The target is a zinc-finger domain-containing protein from Paraburkholderia, possibly a single domain of it.

Target sequence: MSDLHRQDRIDELVQKLSAMLTVTCGECGEPFRRMSDNIQDNYMWACADMARKLQDLILGTSKANRTTAENDHA

Starting nanobody, numbered sequentially along the chain: QVQLQESGGGLVQAGGSLRLSCAASGSISSILILGWYRQAPGKLRELVAAIMRGGSTRYADSVKGRFTISRDNAKNTVYLQMNSLKAEDTAVYYCNAEGLVAFLIVDYWGQGTQVTVSS

Structure prediction before any mutation:
């Protein structure tokens, strides 16, 4: 993936993830919180998948490579 | 601000079973996903199983049908029941908690527990 396409993908994921998370917060999130656990979980899996993809694009690392480099949980 | 304490690792014969536990404490309200990863010597760490806040699960293909992840909300504890163990399951198993802060994943890790499967 070229640097230009990678940056376009980052911008896209930031916008989409921000929009999806807004649906879960505050007064906007009241309908979300009343949905079944299954619906909420699948929605949050999608958010987590986007966040993981975004993090990988920004940092260039996978979660598999971070186990021993982190001394503390912040 | 999340602490994870694993237990339950050890030595077991092939075909045997083990149950891993991981107790979460601290700022746990931000936790979205709890899970288990493993790392064998000379290999990259890999996902074993993960469980979302409401109970839905994901598994690595290599452990489907043999391992079961579950959680006890009253104890803030996640479990990994490992059945039909094979030599290839030998690894250090790490408890993981994923929080979502804004749009970034924040990972918390336990110290790891060794699982050794003898043939």
């Amino acid at each position: 993936m070229s640097d230009l396409h990678r940056q376009d993908r980052i911008d896209e994921l930031v916008q989409k993830l921000s929009a999806m998370l807004t649906v879960t917060c505050g007064e906007c999130g009241e309908p979300f919180r009343r949905m079944s656990d299954n619906i909420q979980d699948n929605y949050m899996w999608a958010c987590a998948d986007m966040a993981r993809k975004l993090q990988d694009l920004i940092l260039g690392t996978s979660k598999a490579n971070r186990t021993t480099a982190e001394n503390d949980h912040a | 601000q999340v602490q994870l304490q694993e237990s339950g690792g050890g030595l077991v014969q092939a075909g045997g079973s083990l149950r891993l536990s991981c107790a979460a404490s601290g700022s746990i309200s931000s936790i979205l996903i709890l899970g288990w990863y493993r790392q064998a010597p000379g290999k990259l760490r890999e996902l074993v199983a993960a469980i979302m806040r409401g109970g839905s699960t994901r598994y690595a293909d290599s452990v489907k049908g043999r391992f079961t992840i579950s959680r006890d909300n009253a104890k803030n504890t996640v479990y990994l029941q490992m059945n039909s163990l094979k030599a290839e399951d030998t690894a250090v198993y790490y408890c993981n908690a994923e929080g979502l802060v804004a749009f970034l994943i924040v990972d918390y890790w336990g110290q790891g527990t060794q699982v050794t499967v003898s043939s």

All structures and effects described here were predicted, and none rests on a binding measurement.

The first step put isoleucine in place of the binder's Leu100, a CDR3 residue resting against the target's Leu21. The modelled interaction was essentially unchanged, and the starting design remained the template. Ile100 moved to the target's Cys47, Ala48 and Ala51 while the binder's Phe103 picked up Leu21, apparently an even trade of hydrophobic contacts.

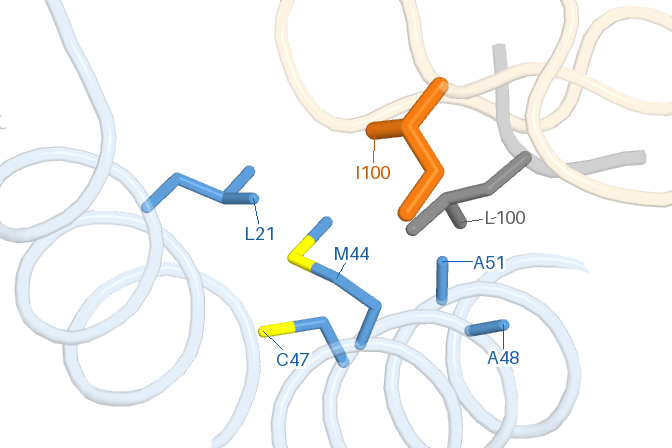
Isoleucine (orange) in place of Leu100 (gray), with the target's Leu21, Met44, Cys47, Ala48 and Ala51 in blue. Here and below, any dashes link polar atoms that lie close in one sampled model; the description keeps to bonds found in a majority of the models.

Step 2 combined valine in place of Met52 with phenylalanine in place of Glu98. The methionine, in CDR2, had touched the target's Asp41, Met44 and Trp45, and the CDR3 glutamate had formed salt bridges with its Arg52 and Lys63. The calculation strongly disfavored the pair and found no reliable binding arrangement. Either shorter reach or lost charge could have been responsible.

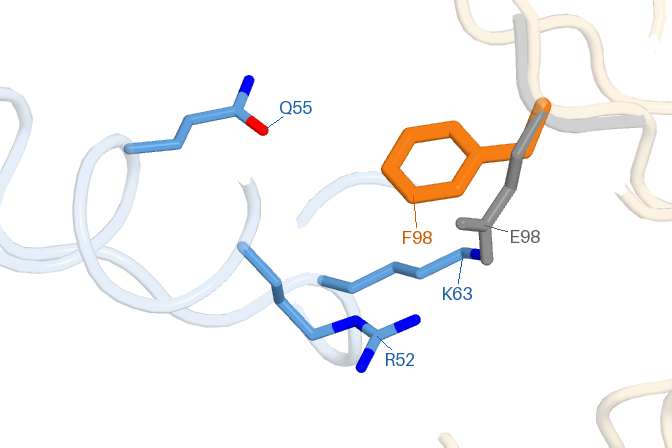
Phenylalanine in place of Glu98, overlaid on the template's pose near target Arg52, Gln55 and Lys63.

Next came glycine in place of Arg58 and arginine in place of Glu98. Arg58, in CDR2, had lain against the target's Trp45 and paired with its Asp49. This was a far poorer predicted binder, with no dependable placement. Both positions lost their charge pairing, and Arg98 would probably have faced positive target residues.

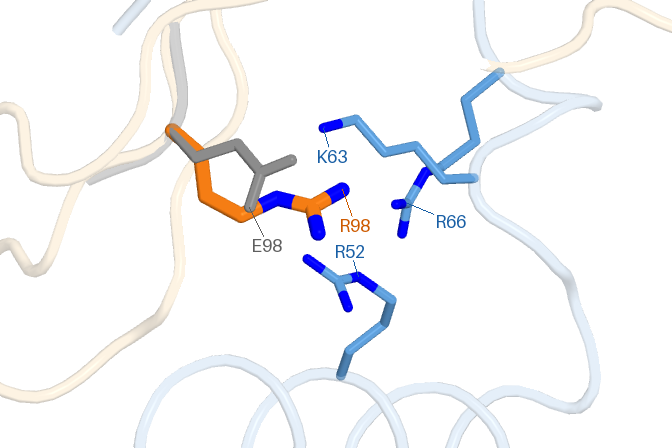
Arginine in place of Glu98, overlaid on the template's pose near target Arg52, Lys63 and Arg66.

Step 4 used phenylalanine in place of Arg58 and glycine in place of Asn96, a CDR3 residue hydrogen-bonded to the target's Lys63. The modelled interface deteriorated sharply, leaving the docking uncertain. Neither new residue could have supplied its predecessor's polar side-chain contact.

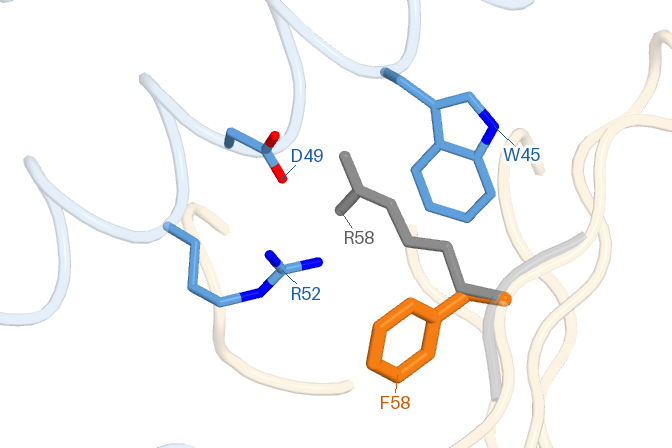
Phenylalanine in place of Arg58, overlaid on the template's pose near target Trp45, Asp49 and Arg52.

Asparagine in place of Arg58 was then tried with serine in place of Gly54, whose CDR2 backbone hydrogen-bonded to the target's Asp41. The combination was computed to be highly unfavorable and gave no trustworthy pose. Asparagine is short and neutral, a poor stand-in for arginine, though the serine may also have disturbed the loop.

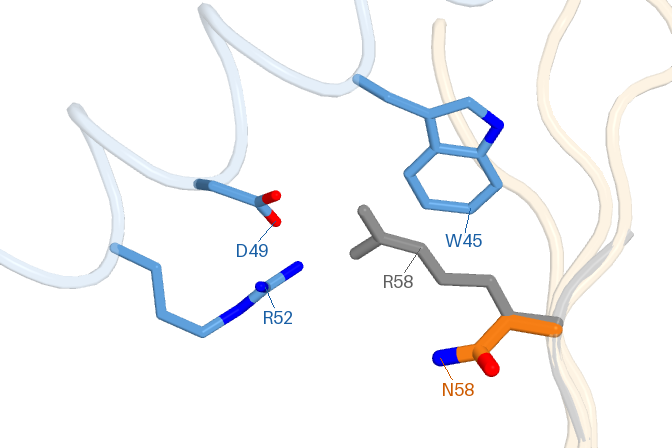
Asparagine in place of Arg58, overlaid on the template's pose near target Trp45, Asp49 and Arg52.

Step 6 put glutamine in place of the salt-bridging Glu98 and threonine in place of Leu100, the neighbor of target Leu21. The modelled interaction got weaker. The binder shifted, Gln98 only grazed the target's Ala48 and Arg52, and Thr100 held no lasting contact. Threonine may have been too small and polar for this hydrophobic patch.

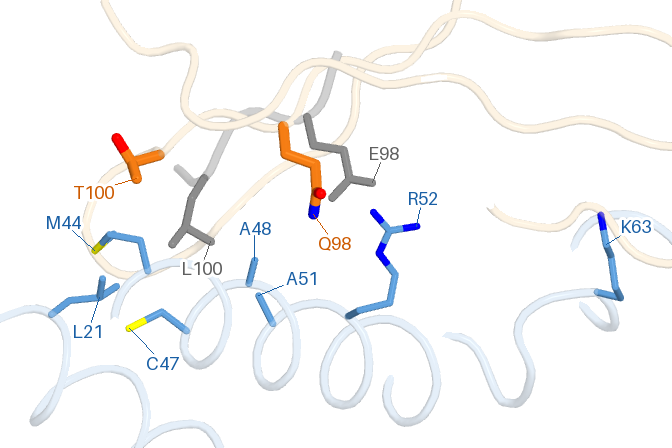
Glutamine in place of Glu98 and threonine in place of Leu100, with target residues including Leu21, Arg52 and Lys63.

Glutamine in place of Glu98 returned alongside tryptophan in place of Leu104, a CDR3 residue with no consistent target contact. The calculation favored this pair, which became the template. In a shifted pose, Gln98 hydrogen-bonded to the target's Arg52, Trp104 covered its Gln55, Ile58 and Leu59, and the binder's Phe103 gained Leu21. The large ring plausibly buried unused hydrophobic surface, although neither substitution was tested alone.

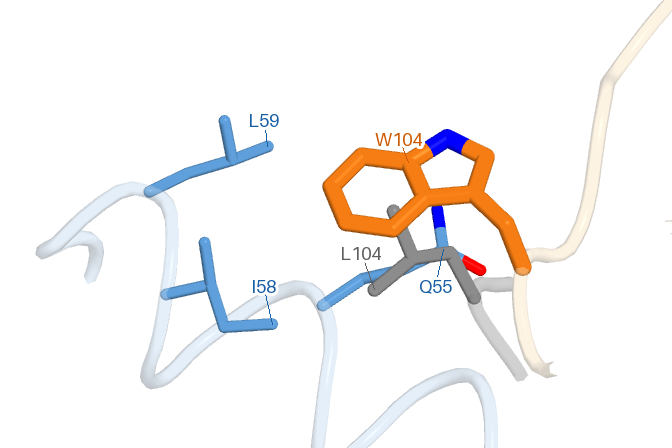
Tryptophan in place of Leu104, beside target Gln55, Ile58 and Leu59.

Step 8 placed histidine in place of Arg58, which still touched the target's Trp45 and Asp49. The result was a poorer predicted binder. His58 stayed on Trp45 but formed no salt bridge, and the binder's Ser56 lost its hydrogen bond to that tryptophan. New packing by the binder's Ala50 and Phe103 apparently could not compensate.

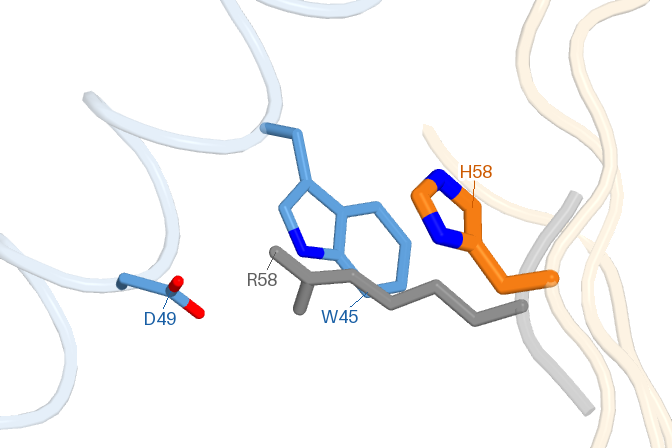
Histidine in place of Arg58, beside target Trp45 and Asp49.

Two CDR3 substitutions followed, proline in place of Ile105 and phenylalanine in place of Asp107. Ile105 had touched the target's Ala48, Ala51 and Arg52, with a backbone hydrogen bond to Gln55, while Asp107 paired with Arg52. Both together were heavily disfavored by the calculation, and no convincing complex emerged. Proline constrains the backbone and lacks an amide hydrogen, and phenylalanine cannot form a salt bridge, so either could have mattered.

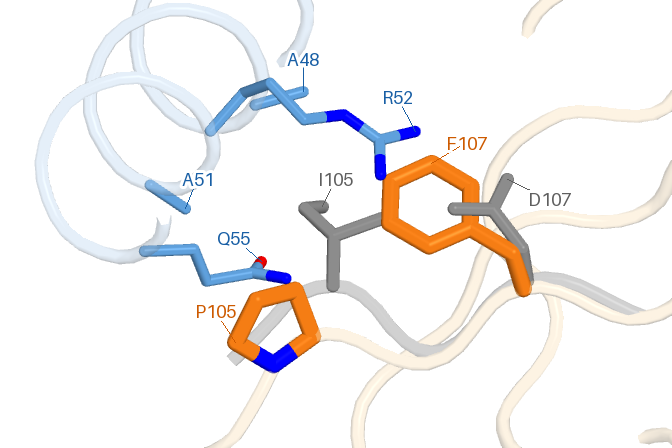
Proline in place of Ile105 and phenylalanine in place of Asp107, overlaid on the template's pose near target Ala48, Ala51, Arg52 and Gln55.

Step 10 tested phenylalanine in place of Arg58, the partner of target Trp45 and Asp49, on its own. The modelled interaction became much weaker, with no well-defined pose. Taken with the histidine result, this suggested that a ring could not replace arginine's reach and positive charge.

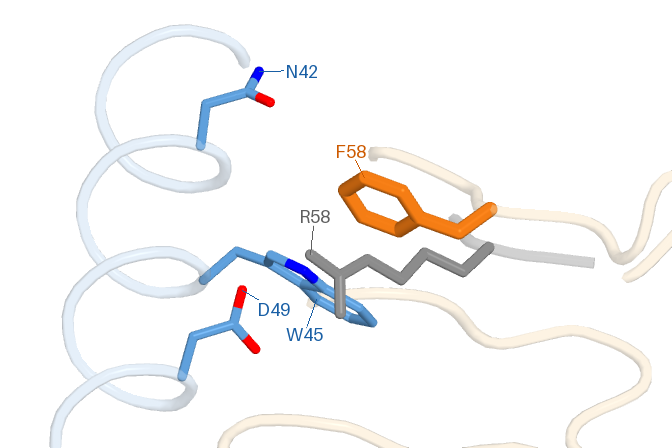
Phenylalanine in place of Arg58, beside target Asn42, Trp45 and Asp49.

Alanine in place of Gly55, whose CDR2 backbone bonded to the target's Asp41, came with tryptophan in place of Asp107, the partner of its Arg52. These were computed to be unfavorable. Ala55 kept the bond, but Trp107 merely brushed the target's Arg52, which now lay near the binder's Arg58. The lost salt bridge and the adjacent positive charges were likely costs.

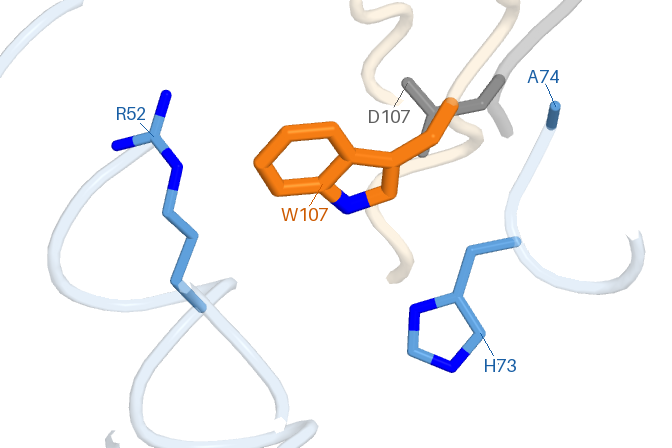
Tryptophan in place of Asp107, with target Arg52, His73 and Ala74.

Step 12 revisited isoleucine in place of Leu100, which still rested on the target's Leu21. On this template the modelled interface deteriorated. Ile100 reached the target's Leu21, Cys47, Ala48 and Ala51, so its contacts did not explain the decline.

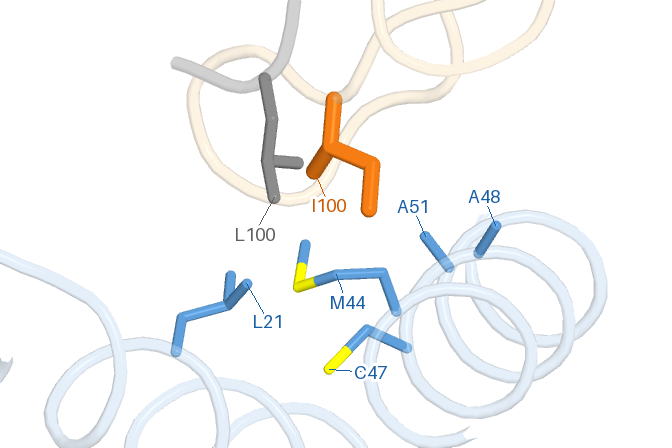
Isoleucine in place of Leu100, among target Leu21, Met44, Cys47, Ala48 and Ala51.

Threonine in place of Ser56 was paired with leucine in place of Ile105. The CDR2 serine had hydrogen-bonded to the target's Asp41 and Trp45, and the isoleucine had met its Ala48, Ala51, Arg52 and Gln55. The variant was a better predicted binder and took over as the template. Both new residues kept the same contacts, leaving the cause of the gain, and each one's share, unclear.

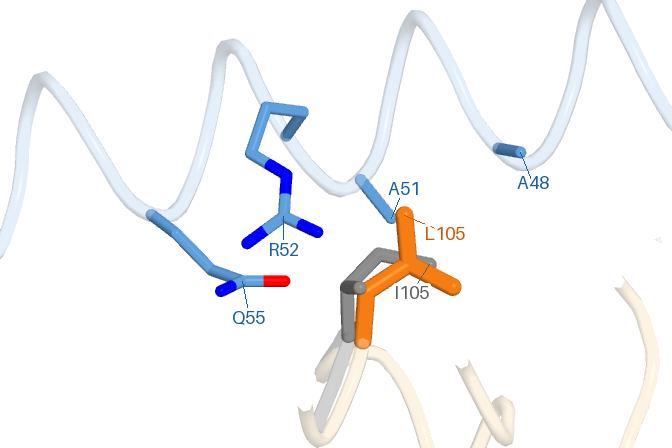
Leucine in place of Ile105, beside target Ala48, Ala51, Arg52 and Gln55.

Step 14 introduced phenylalanine in place of Gly55, the backbone partner of target Asp41. The calculation showed no clear preference, and the template stood. Phe55 preserved the hydrogen bond and added no packing, while the binder's Leu105 lost the target's Ala51. The position seemed to contribute through its backbone.

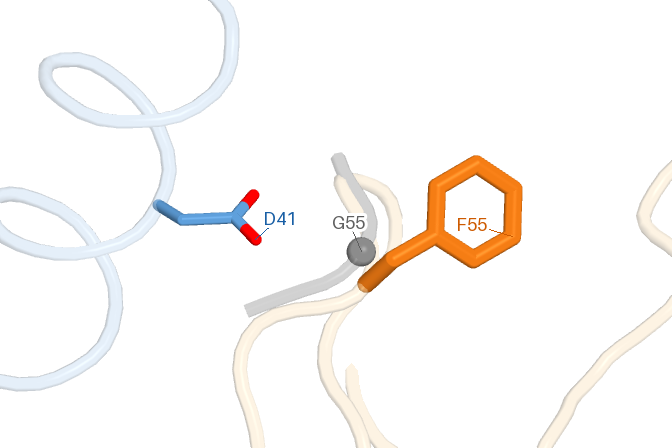
Phenylalanine in place of Gly55, beside target Asp41.

Phenylalanine was then put in place of Leu100, whose contact was still the target's Leu21. The modelled interface improved, and this became the template. As the pose adjusted, Phe100 spanned the target's Leu17, Leu21, Met44, Cys47 and Ala51, while the binder's Phe103 exchanged target Ser18 and Leu21 for Leu54. The broad ring probably filled this hydrophobic patch better than leucine, isoleucine or threonine.

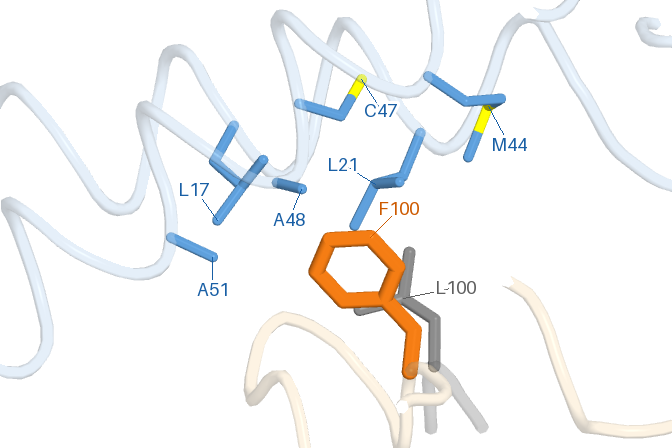
Phenylalanine in place of Leu100, among target Leu17, Leu21, Met44, Cys47, Ala48 and Ala51.

Step 16 combined phenylalanine in place of Leu32, a CDR1 residue on the target's Met44, with arginine in place of Met52, which touched its Asp41, Met44 and Trp45. Predicted binding fell steeply, and the binder found no secure position. Crowding or a charge against nonpolar surface may have been the cause.

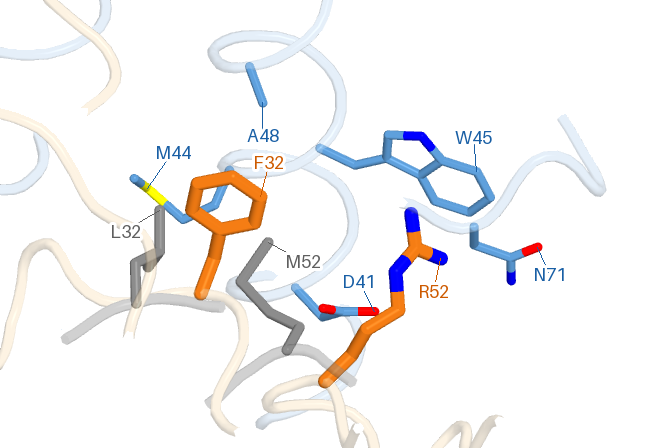
Phenylalanine in place of Leu32 and arginine in place of Met52, with target residues including Asp41, Met44 and Trp45.

Isoleucine was next put in place of both Phe100, which filled the patch around target Leu21, and Leu105, which lay by target Ala48, Ala51, Arg52 and Gln55. The modelled interaction got far weaker. Ile105 kept those contacts, but Ile100 reached only the target's Cys47, Ala48 and Ala51, and the binder's Phe103 left Val14 for Ser18 and Leu21. Losing the ring probably hurt, though position 105 may have contributed.

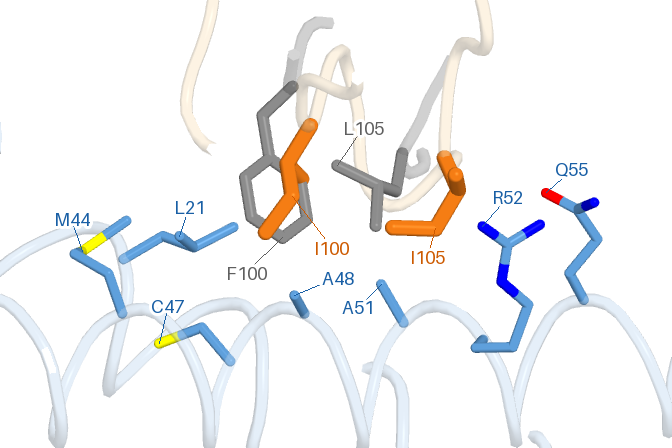
Isoleucine in place of Phe100 and Leu105, with target residues including Leu21, Met44, Ala51 and Gln55.

The best design was the template from step 15, carrying Thr56, Gln98, Phe100, Trp104 and Leu105. It was a far better predicted binder than the start, with a confidently modelled interface.

Final sequence: QVQLQESGGGLVQAGGSLRLSCAASGSISSILILGWYRQAPGKLRELVAAIMRGGTTRYADSVKGRFTISRDNAKNTVYLQMNSLKAEDTAVYYCNAQGFVAFWLVDYWGQGTQVTVSS

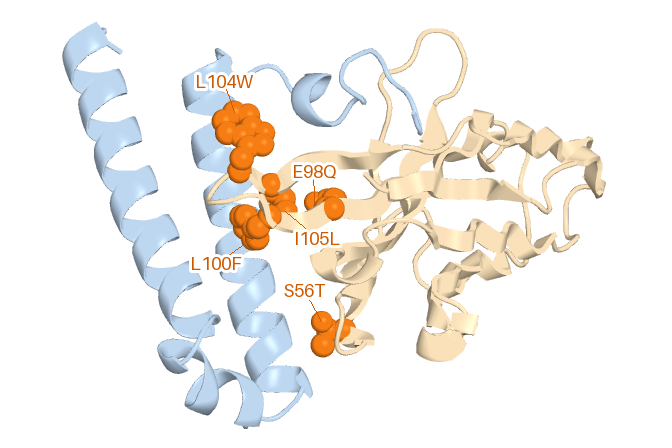
The final complex, with the target pale blue, the binder pale orange and the substituted side chains as orange spheres.

The predictions favored large hydrophobic CDR3 side chains against the target's helices: Phe100 between Leu21 and Met44, Phe103 on Val14, Leu17 and Leu54, Trp104 on Ile58 and Leu59, and Leu105 by Ala48 and Ala51. The binder's Leu32, Ile33 and Met52 covered the target's Met44 and Trp45, and its residues 54 to 56 held target Asp41 through backbone hydrogen bonds, aided by the Thr56 hydroxyl. Arginine was preferred at binder position 58, facing target Trp45 and Asp49, while the binder's Gln98 and Asp107 met target Arg52.

The calculations argued against replacing Arg58 and against isoleucine or threonine at position 100 when phenylalanine is an option. Replacing Met52 or Asp107, phenylalanine or arginine at 98, and proline at 105 were also disfavored, but only in pairs, so those cautions are less certain.